# Minibinder variants against a Tdi1 domain protein

The target was the T6SS immunity protein Tdi1 domain-containing protein from Fulvivirgaceae.

Target sequence: MKVKLDELTVKFNNDLSDRLIENWSWLTGMEKKVLLISAIGDLFLTDNVKNVYWLDIGGGELKLVANSIESFEEKLKNIDQLNEWFMINLTTDLRLSDKKLKDGQLYSYKKLPILGGEYTVENFAPMDIEAHFRFTGYIHKQIKNLPDGAEIEIKLVD

Starting binder: MTIDVPPEWKDTYGPPIRELSPSGVASFRVRRAGSSSPASPRAERQAAIDRDYRDPRFRARLAR

Predicted structure:
Amino acid sequence: MKVKLDELTVKFNNDLSDRLIENWSWLTGMEKKVLLISAIGDLFLTDNVKNVYWLDIGGGELKLVANSIESFEEKLKNIDQLNEWFMINLTTDLRLSDKKLKDGQLYSYKKLPILGGEYTVENFAPMDIEAHFRFTGYIHKQIKNLPDGAEIEIKLVD
Amino acid sequence: MTIDVPPEWKDTYGPPIRELSPSGVASFRVRRAGSSSPASPRAERQAAIDRDYRDPRFRARLAR
């Protein structure tokens, strides 16, 4: 594989796994562990029988993507699948940009795709991994039952 | 519907929200894949992926 997985992912402390999914537990449950974190803020999770799931933060969807860790690892060798999960050009452009990640950061959406945000370099900013999943989970939970076209406000409270 | 960003998150999420709306109150419309909306997150993601396959940079990056 010519494209390196290290470019497409971010490192994290495994001890944080439960904290990373806490605000997503309404969708994921709490009996999953984080396998990978994409540089653009998605999660790959495994359960106790080694199914692998993709948590698409942009859309707020959890998808079964493999029935074993080995199958998941094999799928990571397929460039079309890799592009679907990691958006290779976008991720590479972000890493080549002036938006540099510190340890413990990823590229988080400025505007969530579920709320109209685009998959462009301009719509991402470095953010702490834990903060990203807490905030996105908080937003998605509150809007999960709203219909398409529903209008919302997000308000900074003092 | 109004979603409050609690004070404890203000330093982390304030700047992104103020970039979209300097007043600190931003309005949005929800985009679901299951309706007639062509701008759903799934559709937008797929459109970006489809553009990649036509982009010479994508192939150049794979060849490295």

All structures and binding outcomes here are computer predictions, not measurements.

## The binder's helices and strands

The first variant was R18Y+R45L+F58R+R61W. Binder Arg18 had touched target Leu156, Arg45 had paired with target Asp42 and Asp56, and Phe58 and Arg61 had met the target helix around Asn89. Predicted binding was greatly reduced. No reliable pose emerged, so the loss could not be traced to any one mutation.

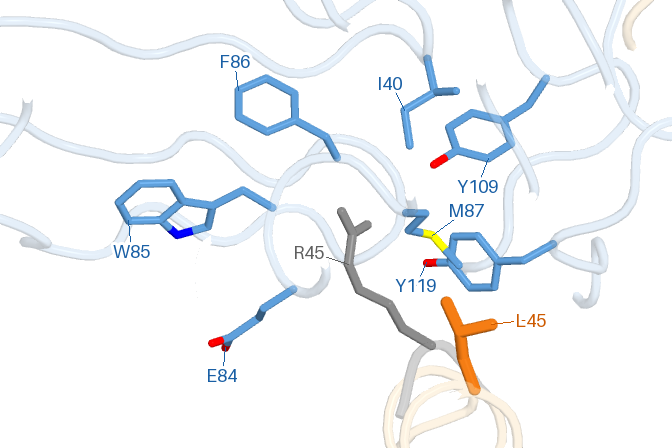
R45L overlaid on the earlier pose near target Glu84, Trp85, Met87 and Tyr119, with the old side chain gray, the new one orange and target residues blue. The close-ups each come from a single predicted structure, whose polar contacts are dashed; only those that persist from model to model count as bonds in the text.

In T2A+P41Y+R45M+L62Y, the original residues had contacted target Glu153, Pro113, Asp42 and Ile79, respectively, among others. This was a poorer predicted binder. Tyr41 added contacts, but Ala2 and Tyr62 contributed little and Met45 kept only target Tyr119. Losing the arginine's salt bridges and backbone hydrogen bonds may have mattered most.

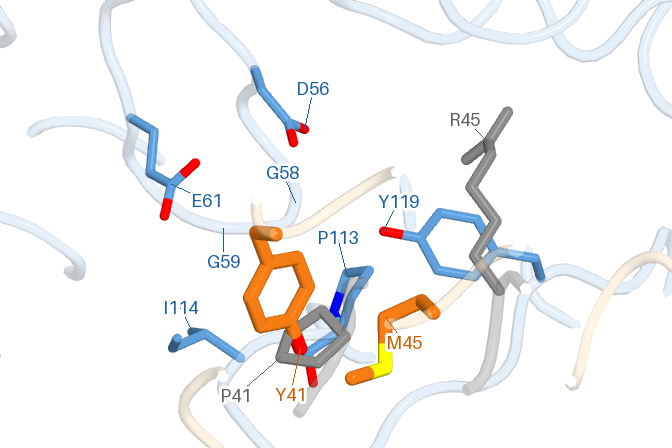
P41Y and R45M near target Asp56, Glu61, Pro113 and Tyr119.

E19K+F28N replaced a salt bridge to target Lys110 and a ring lying against target Lys111, Leu115, Ile152 and Ile154. The modelled interface deteriorated. Lys19 found no stable partner and Asn28 made only backbone hydrogen bonding, suggesting that charge pairing, hydrophobic cover or both were missed.

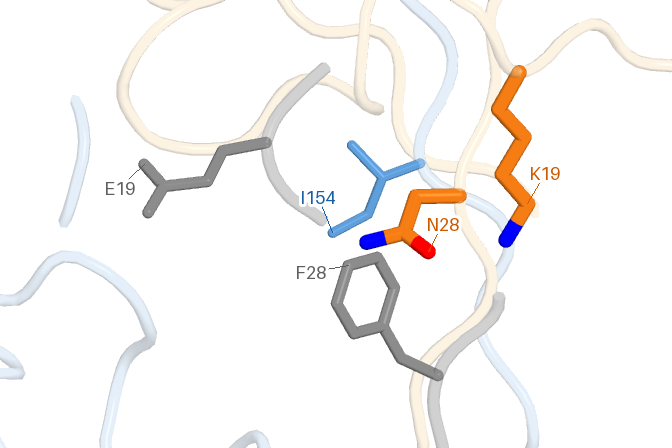
F28N and E19K, shown with target Ile154.

Y13L+Y53L removed two tyrosines, the first touching target Met127, Ala131 and Phe135 and the second hydrogen-bonded to target Asp80. Predicted binding was essentially unchanged. Leu13 still reached Met127 and Phe135, and neither tyrosine's hydrogen bond seemed essential in this setting.

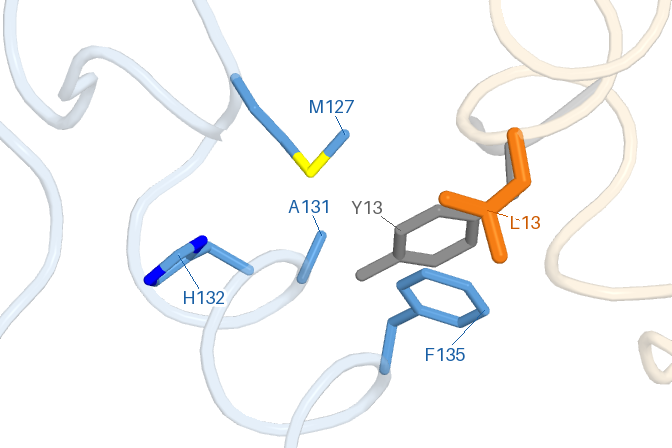
Y13L beside target Met127, Ala131, His132 and Phe135.

M1R+I3N altered the first strand, where Met1 had touched target Gln142 and Leu146, and Ile3 target Tyr138, Ile139 and Gln142. The result was a predicted loss. Backbone pairing survived, but Asn3 lost the isoleucine's side-chain contacts, so strand pairing alone was probably insufficient.

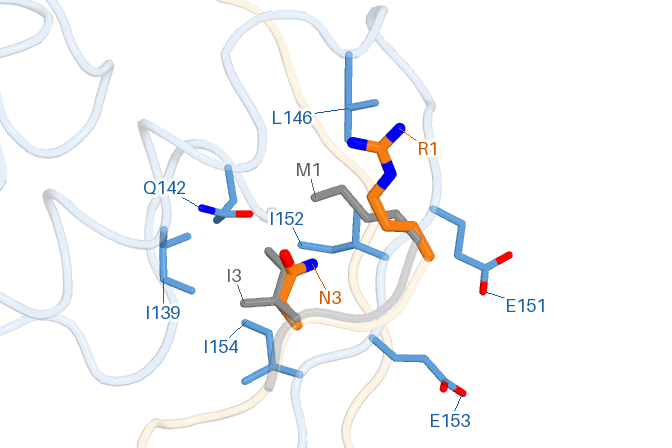
I3N and M1R near target Ile139, Gln142, Leu146 and Glu153.

## The second strand and the following loop

Before V25S+R32F, Val25 had rested against target Glu153 and Lys155, and Arg32 had hydrogen-bonded to the backbone of target Ile143, Lys144 and Leu146. Predicted binding improved, and the variant became the running best. Ser25 had no lasting contact, while Phe32 settled among target Ile114, Ile143, Leu146, Ala150 and Ile152. Covering this nonpolar patch was the likelier cause, although neither mutation was tested alone.

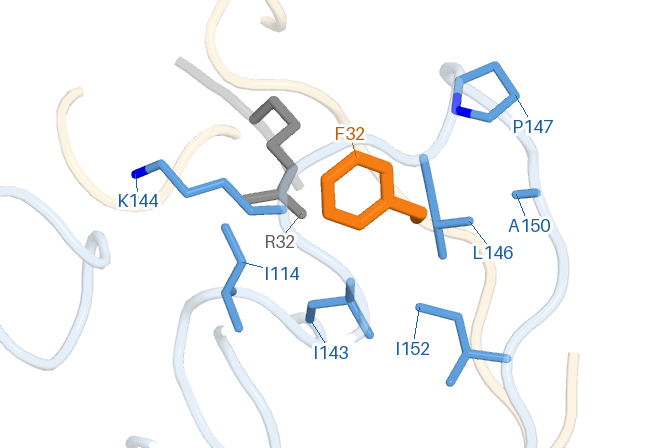
R32F among target Ile114, Ile143, Leu146 and Ile152.

E8L+F32T changed that phenylalanine along with Glu8, which had no regular target partner. It proved a poorer predicted binder. Leu8 also stayed clear of the target, and Thr32 met only target Asp148, consistent with the patch needing a large hydrophobic side chain.

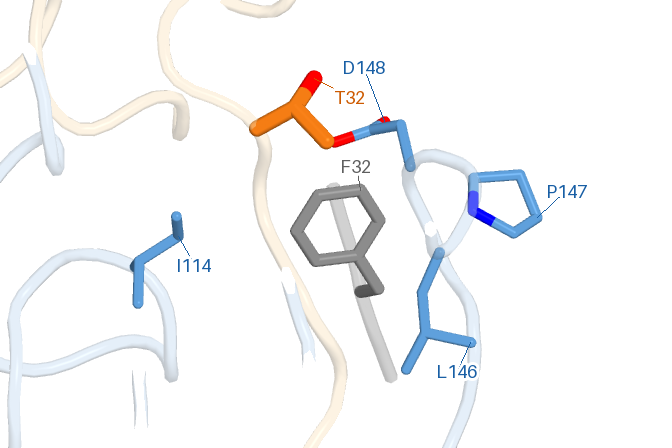
F32T near target Ile114, Leu146 and Asp148.

R42Q, in the second helix, removed a salt bridge to target Glu61. This gave a predicted gain and was carried forward. Gln42 hydrogen-bonded to target Glu61 and the backbone of Gly59. A shorter, neutral side chain may have fitted better, though these contacts did not fully explain the gain.

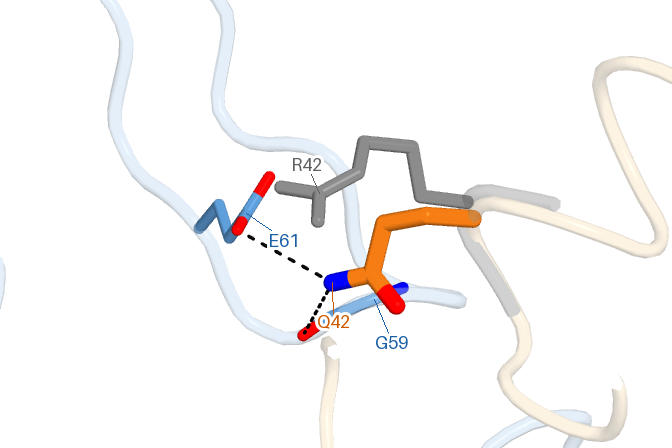
R42Q with target Gly59 and Glu61.

## The first helix and the binder's C-terminus

W9F shrank a ring that had lain against target Arg134, Phe135 and Tyr138. Predicted binding held about level. Phe9 lost Tyr138 but kept the other two, so the smaller aromatic apparently sufficed.

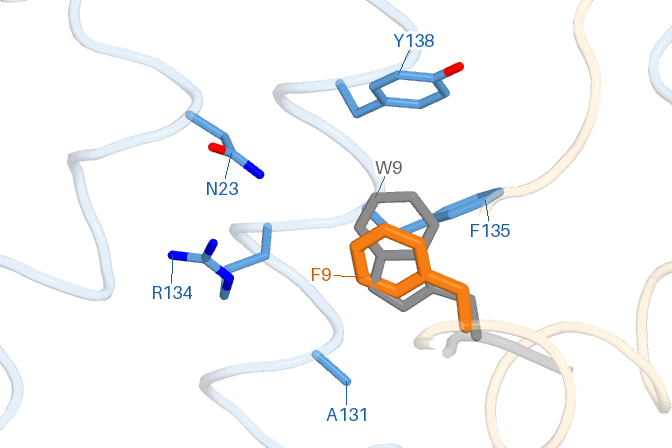
W9F beside target Arg134, Phe135 and Tyr138.

R64E reversed the charge of the binder's last side chain, which had no persistent target contact. The modelled interface was neither better nor worse. Glu64 touched target Met1 and Lys2, a peripheral contact that seemed to add little.

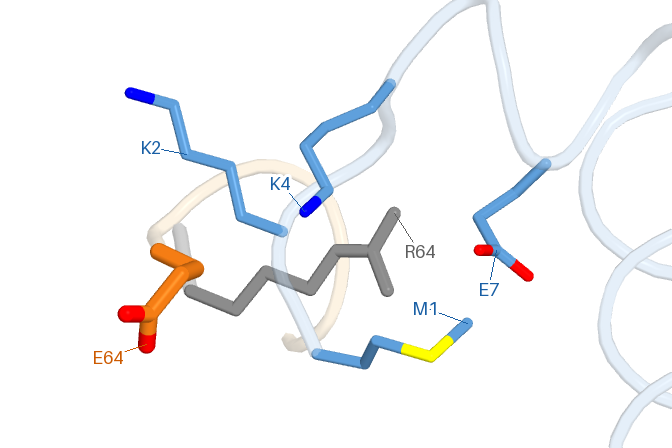
R64E near target Met1, Lys2, Lys4 and Glu7.

Y13L was next tested alone, on a running best whose Tyr13 hydrogen-bonded to target Ser108 and touched Met127, His132 and Phe135. A large predicted loss followed. Leu13 retained only Phe135, and neighbouring binder residues lost contacts too. In Y13L+Y53L the leucine had still reached target Met127, so the tyrosine's importance probably depended on the surrounding pose.

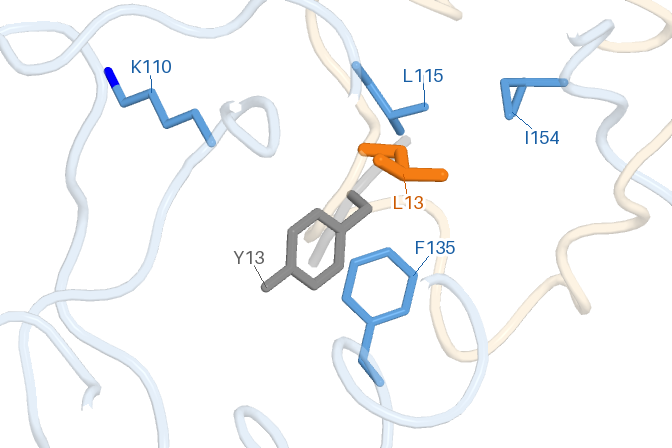
Y13L with target Lys110, Leu115, Phe135 and Ile154.

W9F+T12D combined the smaller ring with replacement of Thr12, which had touched target Met127 and Ala131. Predicted binding fell sharply. Phe9 kept the tryptophan's partners, whereas Asp12 lost the threonine's and sat near target Asp128. Since W9F alone had been neutral, like-charge repulsion in this pose was a plausible cause.

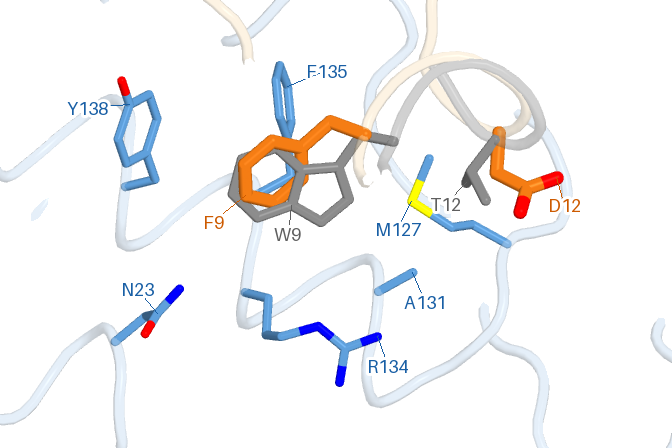
W9F and T12D near target Met127, Ala131, Arg134 and Phe135.

## The target's C-terminal strands and surrounding surfaces

In L20Q+R29K+F32E+P41H, Leu20 had touched target Lys111, Arg29 had paired with target Glu151 and Glu153, Phe32 had covered the nonpolar patch, and Pro41 had met target Gly59 and Pro113. The variant was a much poorer predicted binder. Gln20 kept its contact and His41 gained hydrogen bonds, but Lys29 and Glu32 only grazed the target. Uncovering the patch again probably contributed.

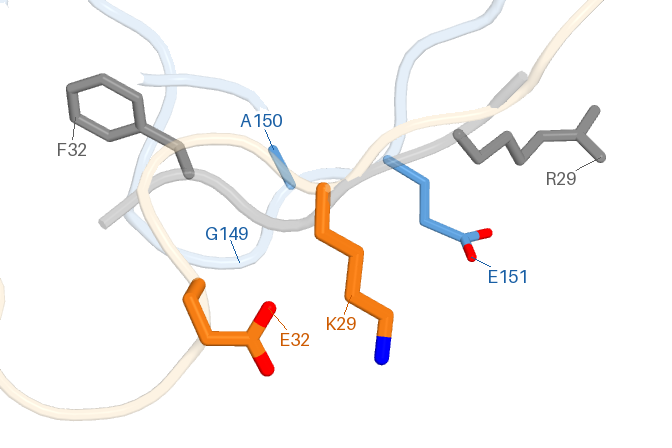
F32E and R29K near target Gly149, Ala150 and Glu151.

I49P replaced a second-helix residue that had leaned on target Glu84. The modelled interface deteriorated. Pro49 merely brushed target Asn89, and binder Phe32 lost some contacts. Proline cannot donate a backbone hydrogen bond and may have distorted the helix.

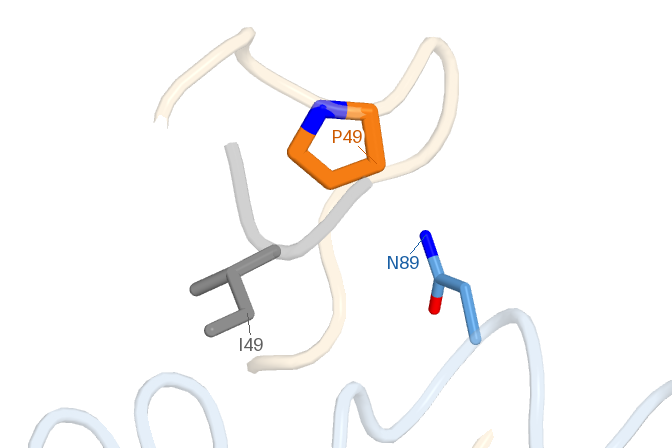
I49P with target Asn89.

W9F+T12D+P16F+E44A added two mutations to the earlier pair, at Pro16, which had touched target Lys110, and Glu44, which had touched target Tyr119. This was a better predicted binder and became the running best. Phe16 reached target Lys110, Ala125 and Met127, Ala44 kept Tyr119, and Asp12 now contacted Met127. Together, P16F and E44A more than offset the pair's earlier loss, perhaps because Phe16 widened the nonpolar contact and helped seat the helix.

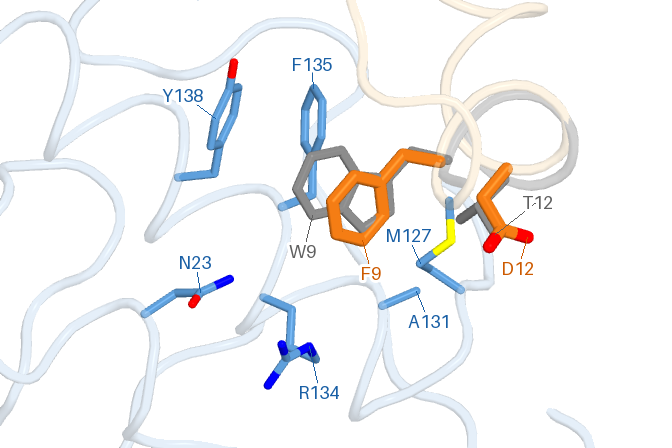
W9F and T12D near target Met127, Ala131, Arg134 and Phe135.

I3V+A39Q changed Ile3, then against target Tyr138 and Gln142, and Ala39, which only skimmed target Pro113 and Gly116. Predicted binding stayed about the same. Val3 lost Tyr138 but kept Gln142 and the strand pairing, while Gln39 remained peripheral. A smaller branched hydrophobe apparently served at position 3.

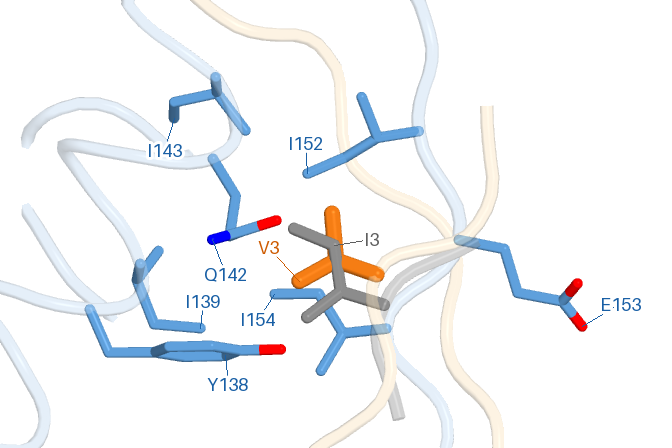
I3V near target Tyr138, Gln142 and Glu153.

R29H removed a salt bridge to target Glu151 and a hydrogen bond to the backbone of target Gly149. There was no clear predicted gain or loss. His29 still lay against Glu151, suggesting that the charge pair was dispensable.

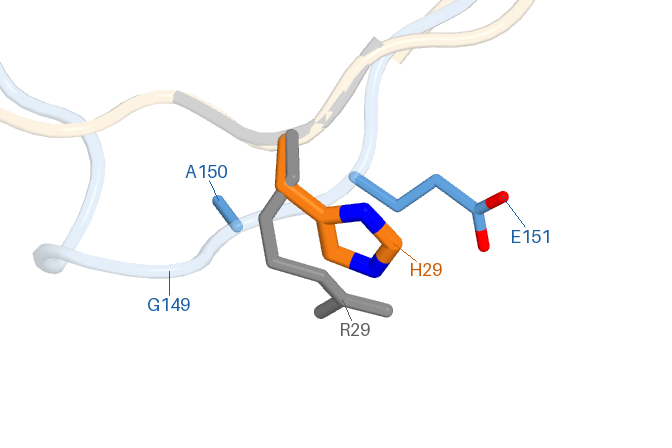
R29H beside target Gly149, Ala150 and Glu151.

In D4S+Y13L+A44M+A48L, Asp4 had touched target Val157, Tyr13 target Ser108, Met127 and Phe135, and the alanines had been near target Tyr119. Predicted binding was reduced. Ser4 made a backbone hydrogen bond with target Tyr138, and Met44 and Leu48 added contacts. Leu13 again lost Ser108 and Met127, which may have outweighed these additions.

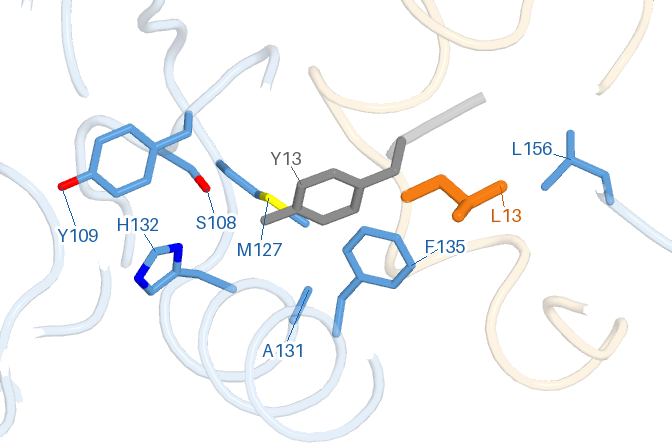
Y13L among target Ser108, Met127, Phe135 and Leu156.

G24N+A44R+D52L+A63R altered residues that had met the backbone of target Leu156, Tyr119, Asn89 and no steady partner, respectively. The outcome was a predicted loss. Asn24 kept its backbone pairing, Arg44 hydrogen-bonded to the backbone of target Pro113 and Gly117, Leu52 traded a hydrogen bond for wider packing, and Arg63 stayed unengaged. These contacts gave no clear explanation.

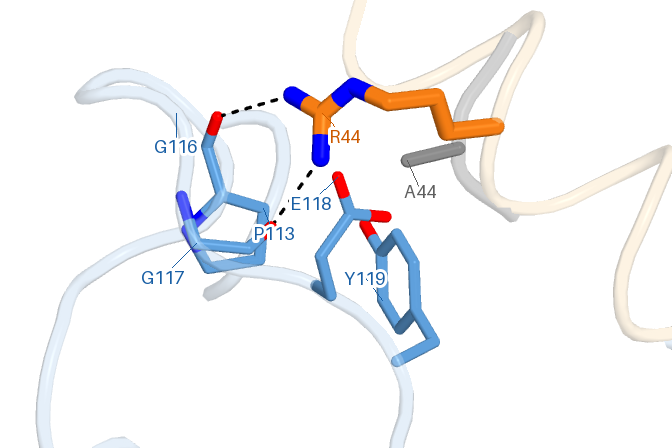
A44R near target Pro113, Gly117 and Tyr119.

## What the target favors

The best design carried W9F+T12D+P16F+V25S+R32F+R42Q+E44A. It was a far better predicted binder than the start, with a confidently modelled interface.

Final binder: MTIDVPPEFKDDYGPFIRELSPSGSASFRVRFAGSSSPASPQAARQAAIDRDYRDPRFRARLAR

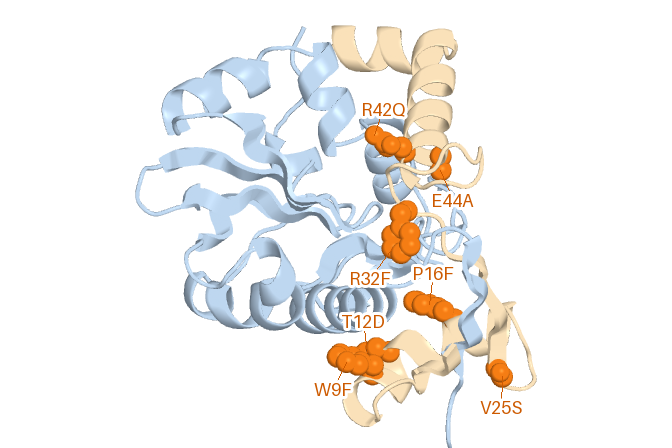
The whole final complex, with the target pale blue, the binder pale orange and the side chains that differ from the start as orange spheres.

The predictions favored two binder strands paired with the target's C-terminal strand around Ile152 to Lys155, backed by hydrophobic side chains. These were isoleucine or valine at binder position 3, phenylalanine at 28, and phenylalanine at 32 against target Ile114, Ile143 and Leu146. In the first helix they favored aromatics: tryptophan or phenylalanine at 9, tyrosine at 13 and phenylalanine at 16, covering the surface around target Met127 and Phe135. Of these, only positions 9 and 13 were changed in isolation.

Elsewhere the favored design used polar pairing, with binder Glu19 at target Lys110, Arg45 at target Asp42 and Asp56, and Asp52 and Arg61 at target Asn89. Glutamine was preferred to arginine at binder position 42, although its contacts did not persist in the final model. Binder positions 29 and 64 tolerated the single mutations tried.

The predictions argued against polar replacements for the hydrophobic anchors, uncharged replacements for binder Arg45, proline at 49, leucine at 13 in the later designs, and aspartate at 12 without the accompanying mutations at 16 and 44. Extra contacts from larger side chains did not by themselves ensure a predicted gain.